# Nanobody design against 8-oxo-dGTP diphosphatase

The target was 8-oxo-dGTP diphosphatase from Pseudomonadota.

Target sequence: MIVVCGIVRKNSGLIICRRKKKPYESYWEFPGGKLEKGETKRQCLNRELGEELDIRVSIDRFFTVVSHNYDGVNIHLFCYLCSYLRGTIRLTEHQSFAVIRYSELLRFKLLEGNVKIAKKLKYLKFIN

Starting nanobody (both chains numbered sequentially): EVQLVESGGGLVQAGGSLRLSCVASGIDIETDAIAWYRQPPGNERDWVATIYLTAIAYADSVKGRFTVSRDNAKNTLYLQMNSLEPEDTATYYCWDDDTQIWGQGTLVTVSS

Modelled complex:
Amino acid sequence: MIVVCGIVRKNSGLIICRRKKKPYESYWEFPGGKLEKGETKRQCLNRELGEELDIRVSIDRFFTVVSHNYDGVNIHLFCYLCSYLRGTIRLTEHQSFAVIRYSELLRFKLLEGNVKIAKKLKYLKFIN
Amino acid sequence: EVQLVESGGGLVQAGGSLRLSCVASGIDIETDAIAWYRQPPGNERDWVATIYLTAIAYADSVKGRFTVSRDNAKNTLYLQMNSLEPEDTATYYCWDDDTQIWGQGTLVTVSS
């Protein structure tokens, strides 16, 4: 399964979202969603950020791909660096959000695939 | 200008091996996110593998059989395909995420 997510810089922090539904209710994740037929990964990310957060971003560049098995399903998570452009965050799929510094990410209960991304951000000091 | 040129496709029997090459110009294969895709006859393009810096991922259907690698001095991406199956028959494409440029493709046919 191909999933796309965005590391969205807003002000001096990154947007992370708290899951509303099972499985992994109340875990934190970077916003995104499953790739649909006929769309590119960048198109998918723009669509998902619009649907889930009601925001627009610039997709600045590819950051990484991480793979993780969630309950027998292999997820290939393609992650992009993004900059917030406009919109008031309005949640449709998540119960809450936070804007936090990359150094604080590992203090949150992240989905395991997102833990891999957070560790890479910390290692690279990418968003100092 | 950015160009990606695939080569190494051909006809191979099931169980066989083949190595594809993608020669890049106008980009630096070492620092760009580069991928292999394939298009089976009559189907959409499917993701095969991605390499970016130290990050590598494979589609489930090829993991353990295919290996992506690169030669930075030659600005070339490789796809080593082992234990080929008839379902691997496709046109294989190289793709650069940063520029969104596709190569022209190379045809791989796996006979039973």

Every structure, and every gain, loss or tie described here, came from computation rather than measurement.

## Mutant 1: A57V and D97N

Changing A57V in CDR2 and D97N in CDR3 made predicted affinity much lower than in the starting template. Binder Ala57 had rested against target Val65, while Asp97 had formed a salt bridge with target Arg42 and a hydrogen bond with Tyr80. The mutant could not be placed reliably. Valine's added bulk or asparagine's lack of charge could have been responsible.

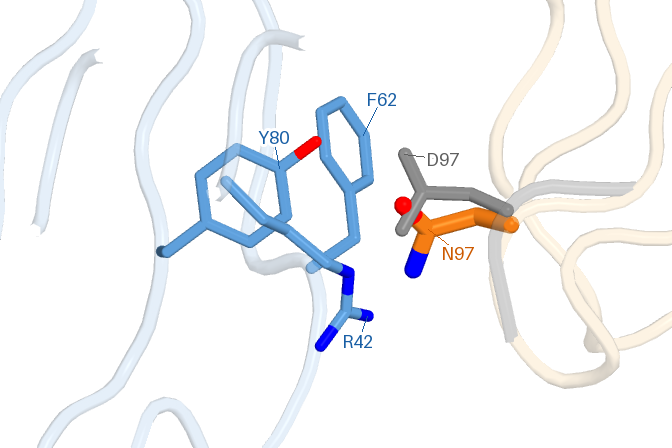
D97N overlaid on the template pose near target Arg42, Phe62 and Tyr80, with the old side chain gray, the new one orange and target residues blue. In every panel, a dashed line is a polar contact in that particular model; the text goes by what most predictions agree on, which may be fewer bonds.

## Mutant 2: Y58S and D97N

Y58S in CDR2, paired with D97N, was predicted to be strongly deleterious, and no dependable pose emerged. Binder Tyr58 had hydrogen-bonded to target His76 through its backbone, which serine could in principle also do. Suspicion therefore fell on the change shared with mutant 1, which removed the negative charge facing target Arg42.

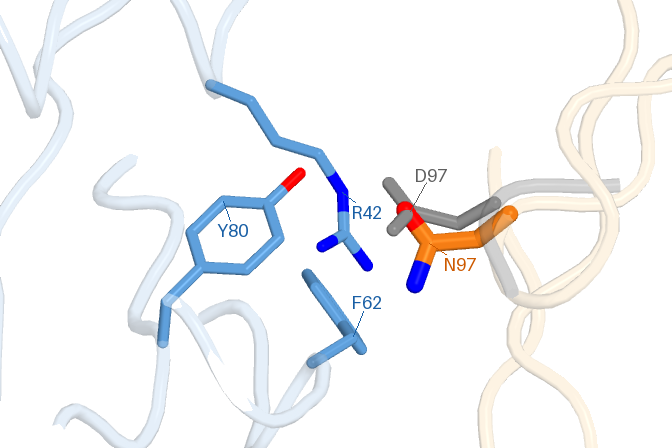
D97N superimposed on the template pose beside target Arg42, Phe62 and Tyr80.

## Mutant 3: A33W and T50M

The mutant with A33W in CDR1 and T50M in CDR2 was expected to be a far weaker binder. Binder Ala33 had lain against target Phe62, and Thr50 against Val65 and Phe78. The new binding mode was unresolved, but these small residues already touched a hydrophobic strand surface, which probably left little room for larger ones.

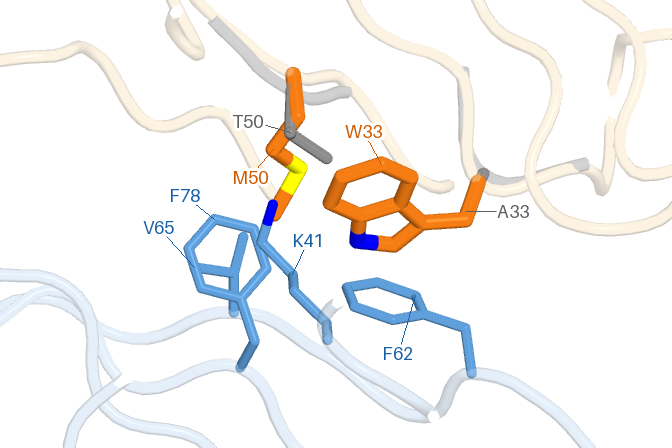
A33W and T50M overlaid on the template pose near target Phe62, Val65 and Phe78.

## Mutant 4: T31I and I34L

T31I and I34L, in and around CDR1, gave a predicted gain, and this mutant became the template. Neither position made a lasting target contact before or after. Elsewhere, binder Glu44 acquired a hydrogen bond to the backbone of target Gly38, and binder Thr50 reached target Phe62. The changes may have acted indirectly, by adjusting how the loop sat.

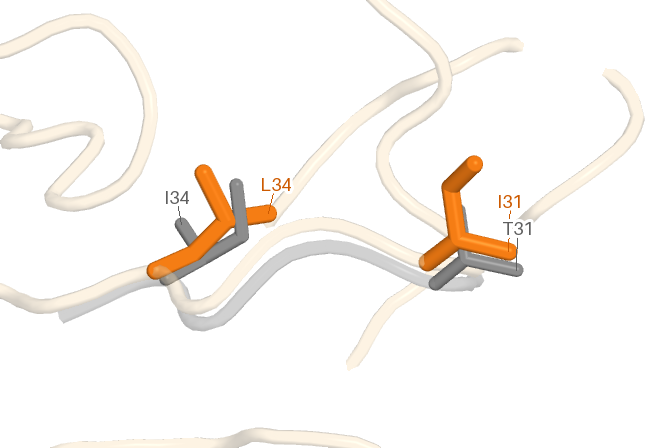
T31I and I34L, with no target residue near enough to show.

## Mutant 5: Y58F and D97K

The predicted effect of Y58F with D97K was strongly negative, and the complex could not be modelled with confidence. Binder Tyr58 only grazed target His76 in this template, whereas Asp97 held target Arg42 through both side chain and backbone, and also bonded to Tyr80. Putting a positive lysine opposite that arginine seemed more disruptive than removing a tyrosine hydroxyl.

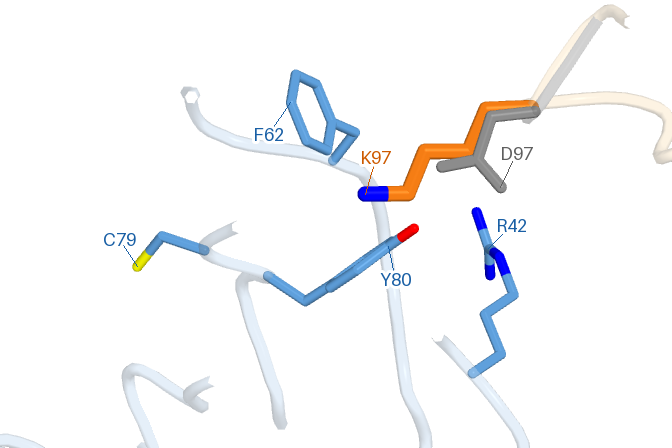
D97K placed on the template pose among target Arg42, Phe62 and Tyr80.

## Mutant 6: I56F and A57S

Combining I56F and A57S in CDR2 produced a large predicted loss. Binder Ile56 had no persistent target contact, while Ala57 sat against target Val65. With no trustworthy pose, the cause stayed open: a hydroxyl may have suited the valine poorly, or the new aromatic ring may have disturbed the loop.

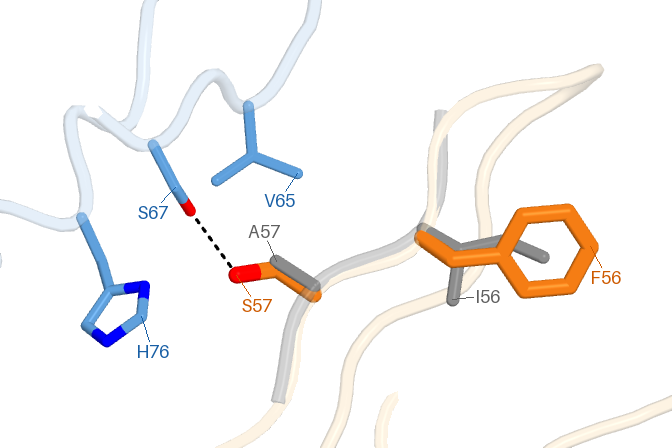
A57S and I56F near target Val65, Ser67 and His76.

## Mutant 7: Y58K and D97E

With Y58K and D97E, predicted affinity was far lower. Binder Lys58, like the tyrosine, only brushed target His76. Glu97 kept the bonds to target Tyr80 and, through its backbone, Arg42, and it touched Phe62, but its salt bridge moved to Lys41. Binder Asp98 took over the pairing with Arg42, while the contacts gained in mutant 4 disappeared. The longer acid may have shifted the interface unfavorably, though Lys58 could also have contributed.

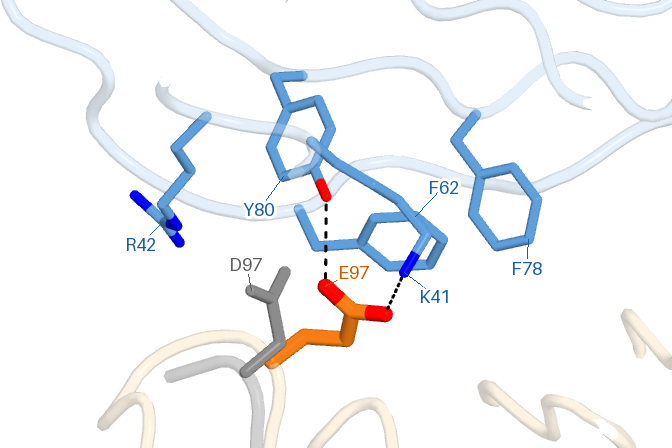
D97E with target Lys41, Arg42, Phe62 and Tyr80.

## Mutant 8: T54D and T99N

T54D in CDR2 and T99N in CDR3 were predicted to be beneficial, and both were carried into the template. Binder Thr54 had made no stable target contact, but Asp54 formed a salt bridge with Lys120 on a target helix. Position 99 stayed unengaged as either residue. The new charge pair was the likelier explanation, although it was not tested alone.

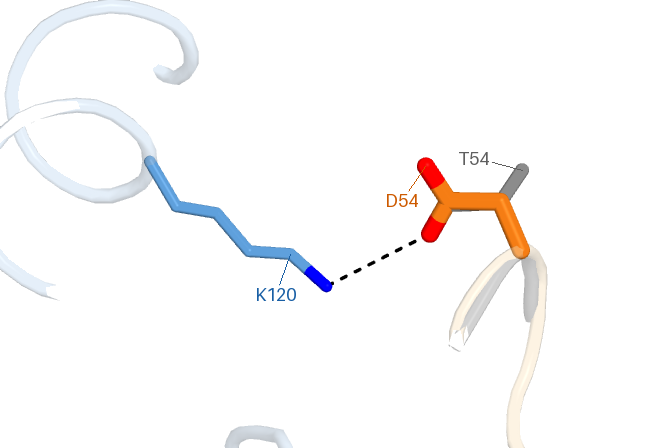
T54D beside target Lys120.

## Mutant 9: Y52W and D97E

Y52W in CDR2 together with D97E was expected to give a much weaker binder, and no convincing pose was found. Binder Tyr52 had packed against target Phe62 and Phe63, where a larger indole might not have fitted. Glutamate at 97 again accompanied a loss, suggesting that charge alone did not reproduce the aspartate's fit to target Arg42 and Tyr80.

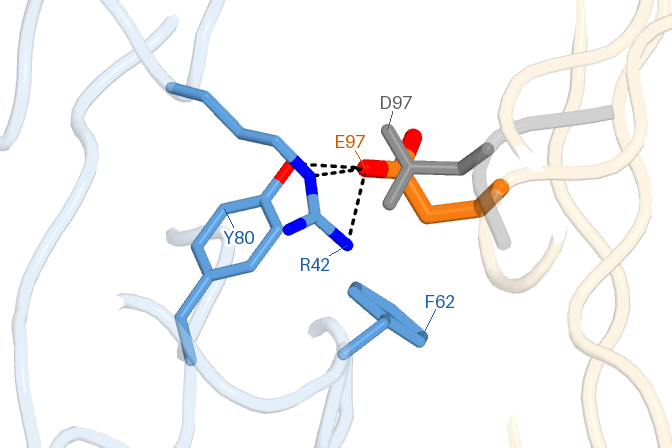
D97E near target Arg42, Phe62 and Tyr80.

## Mutant 10: D54E and Y58M

D54E and Y58M brought a large predicted loss. Binder Glu54 preserved the salt bridge to target Lys120. Tyr58, whose backbone bonded to target His76 in the current template, gave way to a methionine that scarcely reached it. These modest differences did not readily explain so large an effect.

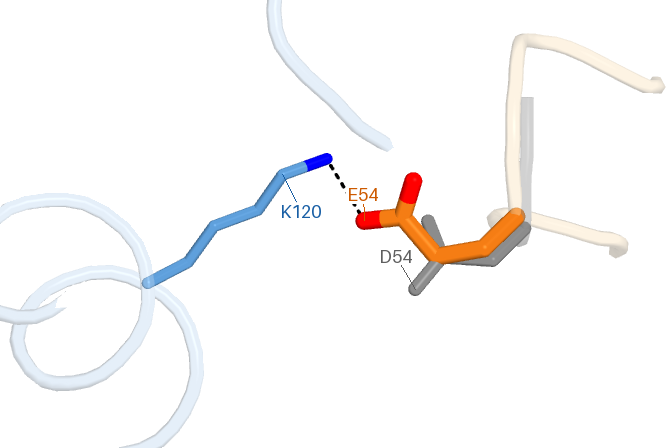
D54E opposite target Lys120.

## Mutant 11: Y52W and D97Q

For Y52W with D97Q, the predicted effect was again strongly negative, and the pose was uncertain. Glutamine could still offer hydrogen bonds but could not replace binder Asp97's salt bridge to target Arg42. Tryptophan may also have crowded target Phe62 and Phe63, but both mutants containing it had altered position 97, so its own effect remained unknown.

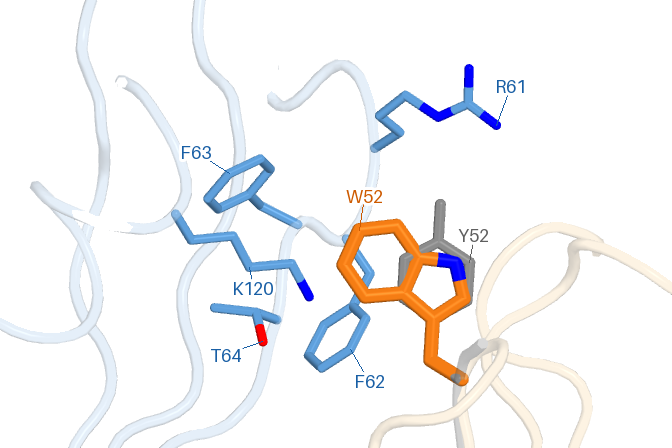
Y52W overlaid on the template pose near target Arg61, Phe62 and Phe63.

## Mutant 12: D54R and A55Q

The CDR2 changes D54R and A55Q were predicted to be deleterious. Binder Gln55 made hydrogen bonds to target Thr64, Lys120 and the Phe63 backbone, where alanine had hardly made contact. However, Arg54 lost the salt bridge to target Lys120, and binder Thr50 came away from target Phe78. The added hydrogen bonds apparently did not compensate for the reversed charge and lost packing.

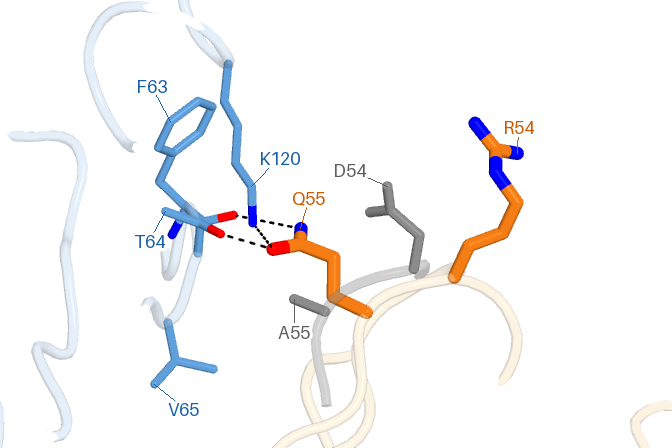
A55Q and D54R with target Phe63, Thr64, Val65 and Lys120.

## Mutant 13: Y58I and D97K

Y58I combined with D97K left predicted affinity far lower, with no reliable placement on the target. The template had bonded to target His76 through the Tyr58 backbone and to Arg42 and Tyr80 through Asp97. As in mutant 5, lysine would have turned the attraction to Arg42 into repulsion.

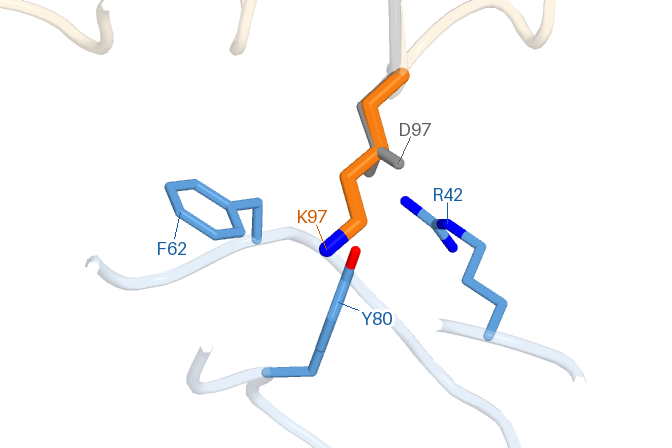
D97K superimposed on the template pose by target Arg42, Phe62 and Tyr80.

## Mutant 14: A57N and Y58N

The double change A57N and Y58N was expected to yield a far weaker binder. Binder Ala57 and Tyr58 had met target Val65 and His76, respectively, and the mutant's contacts could not be established. A larger, polar amide was plausibly a poor partner for the valine, though either asparagine might have upset this stretch of backbone.

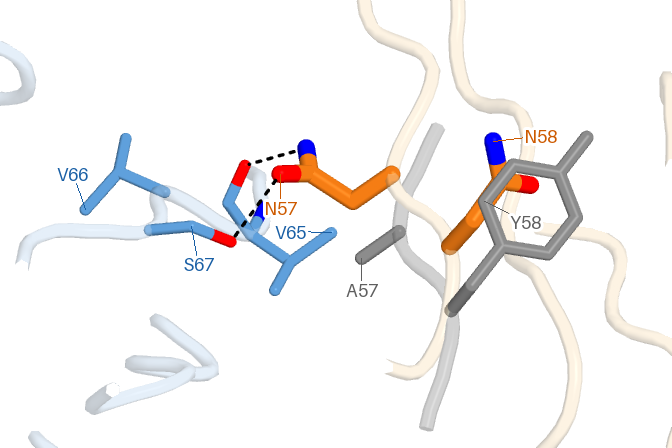
A57N and Y58N alongside target Val65, Val66 and Ser67.

## Mutant 15: Y52R and Y58I

Y52R with Y58I was predicted to be neutral, and the template was retained. Binder Arg52 still packed against target Phe62 and hydrogen-bonded to the Phe63 backbone, but lay near the like-charged Arg61. Ile58 kept only marginal contact with target His76. These effects may have cancelled. Because isoleucine was tolerated here, Lys97 looked the more likely cause of the loss in mutant 13.

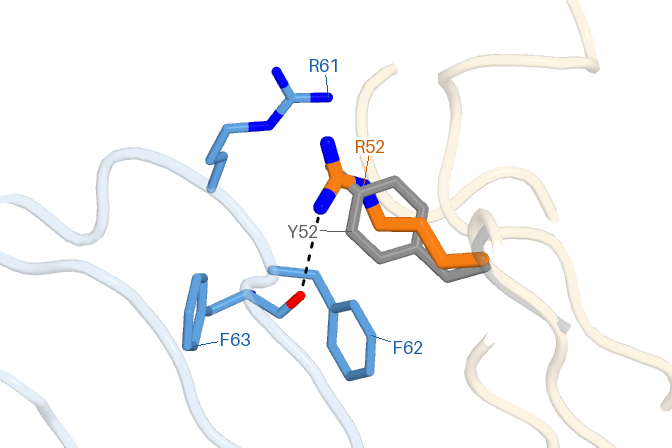
Y52R against target Arg61, Phe62 and Phe63.

## Mutant 16: A33G and D97M

A33G and D97M caused a large predicted loss, and the nanobody adopted a different pose. Binder Gly33 no longer made alanine's contact with target Phe62. Met97 gave up the polar bonds to target Arg42 and Tyr80 and settled against Ile2, His76 and Phe78, the patch originally covered by binder Trp47. Removing the charged anchor may have let the nanobody reorient.

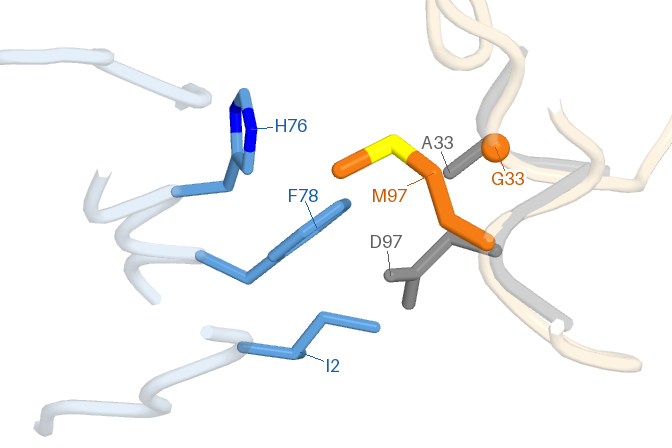
D97M and A33G near target Ile2, His76 and Phe78, with the template binder overlaid on the mutant's pose.

## Mutant 17: A57T and Y58F

A57T with Y58F was predicted to be highly deleterious and gave no credible pose. Phenylalanine kept the ring of binder Tyr58, and its backbone could still have bonded to target His76. Threonine, however, added a branch where Ala57 met target Val65. Together with the valine, serine and asparagine results, this suggested a tight space suited to a methyl group.

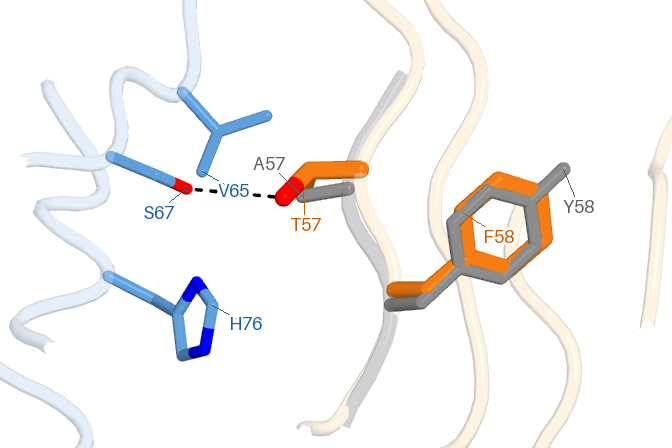
A57T and Y58F near target Val65, Ser67 and His76.

## Mutant 18: D54S and Q100R

Predicted affinity was much lower with D54S and the CDR3 change Q100R. Serine could not sustain binder Asp54's salt bridge to target Lys120, and arginine brought positive charge to where binder Gln100 had leaned on target Arg42. The pose was too uncertain to read, but both changes probably worsened the charge match.

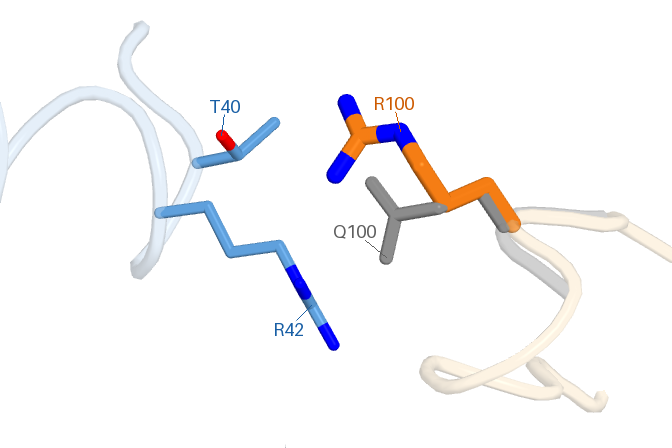
Q100R overlaid on the template pose beside target Thr40 and Arg42.

## Mutant 19: D32S and L53R

D32S in CDR1 and L53R in CDR2 had a positive predicted effect, and both were kept. Neither position held a steady target contact in either design. In CDR3, however, binder Asp97 gained packing against target Phe62, while Asp98 formed a salt bridge with target Arg42 and packed against Arg61. An indirect adjustment of the loops was plausible, but the contacts did not reveal how it arose.

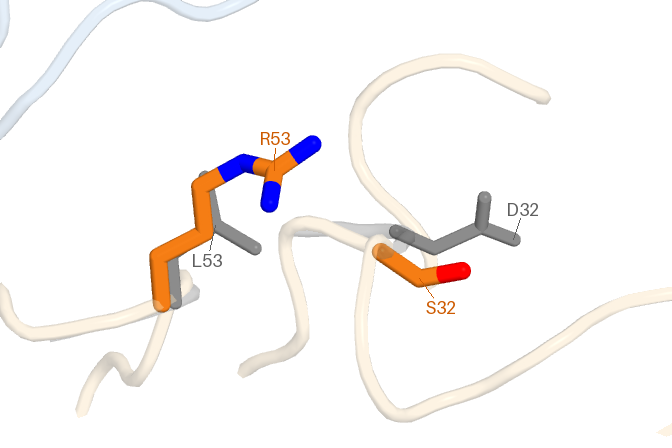
D32S and L53R, with no target residue within drawing distance.

## The final design

Mutant 19 was the best design, carrying T31I, D32S, I34L, L53R, T54D and T99N. It had a confidently modelled interface and was expected to be a much stronger binder than the starting nanobody.

Final sequence: EVQLVESGGGLVQAGGSLRLSCVASGIDIEISALAWYRQPPGNERDWVATIYRDAIAYADSVKGRFTVSRDNAKNTLYLQMNSLEPEDTATYYCWDDDNQIWGQGTLVTVSS

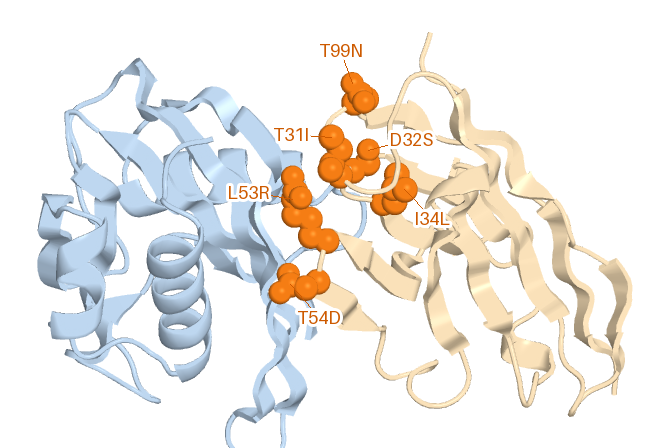
The final complex, with the target pale blue, the binder pale orange and side chains that differ from the start as orange spheres.

## What the target wanted

The predictions favored acidic residues facing the target's basic helices. Binder Asp97 engaged target Arg42 and Tyr80, supported by Asp98 and Gln100 at the same arginine, while Asp54 paired with target Lys120. Every replacement of Asp97, even glutamate, came with a large predicted loss, though always alongside a second change.

On the target's strands, the predictions favored close packing: small binder Ala33 and Ala57 against target Phe62 and Val65, Thr50 against both and Phe78, and Tyr52 against Phe62 and Phe63. The Tyr58 backbone bonded to target His76. Arg52 with Ile58 was tolerated but offered no advantage. The framework residues were never varied, with binder Trp47 covering target Ile2, His76 and Phe78, Tyr37 meeting Lys41, Glu44 touching Lys37, and Asp60 meeting Asn74 and His76.

The changes to avoid appeared to be extra bulk at binder positions 33, 50 and 57, loss of the methyl at 33, and neutral or positive replacements for the aspartates at 54 and 97. The predicted gains all came from preserving that core and changing nearby positions that had made no steady contact with the target.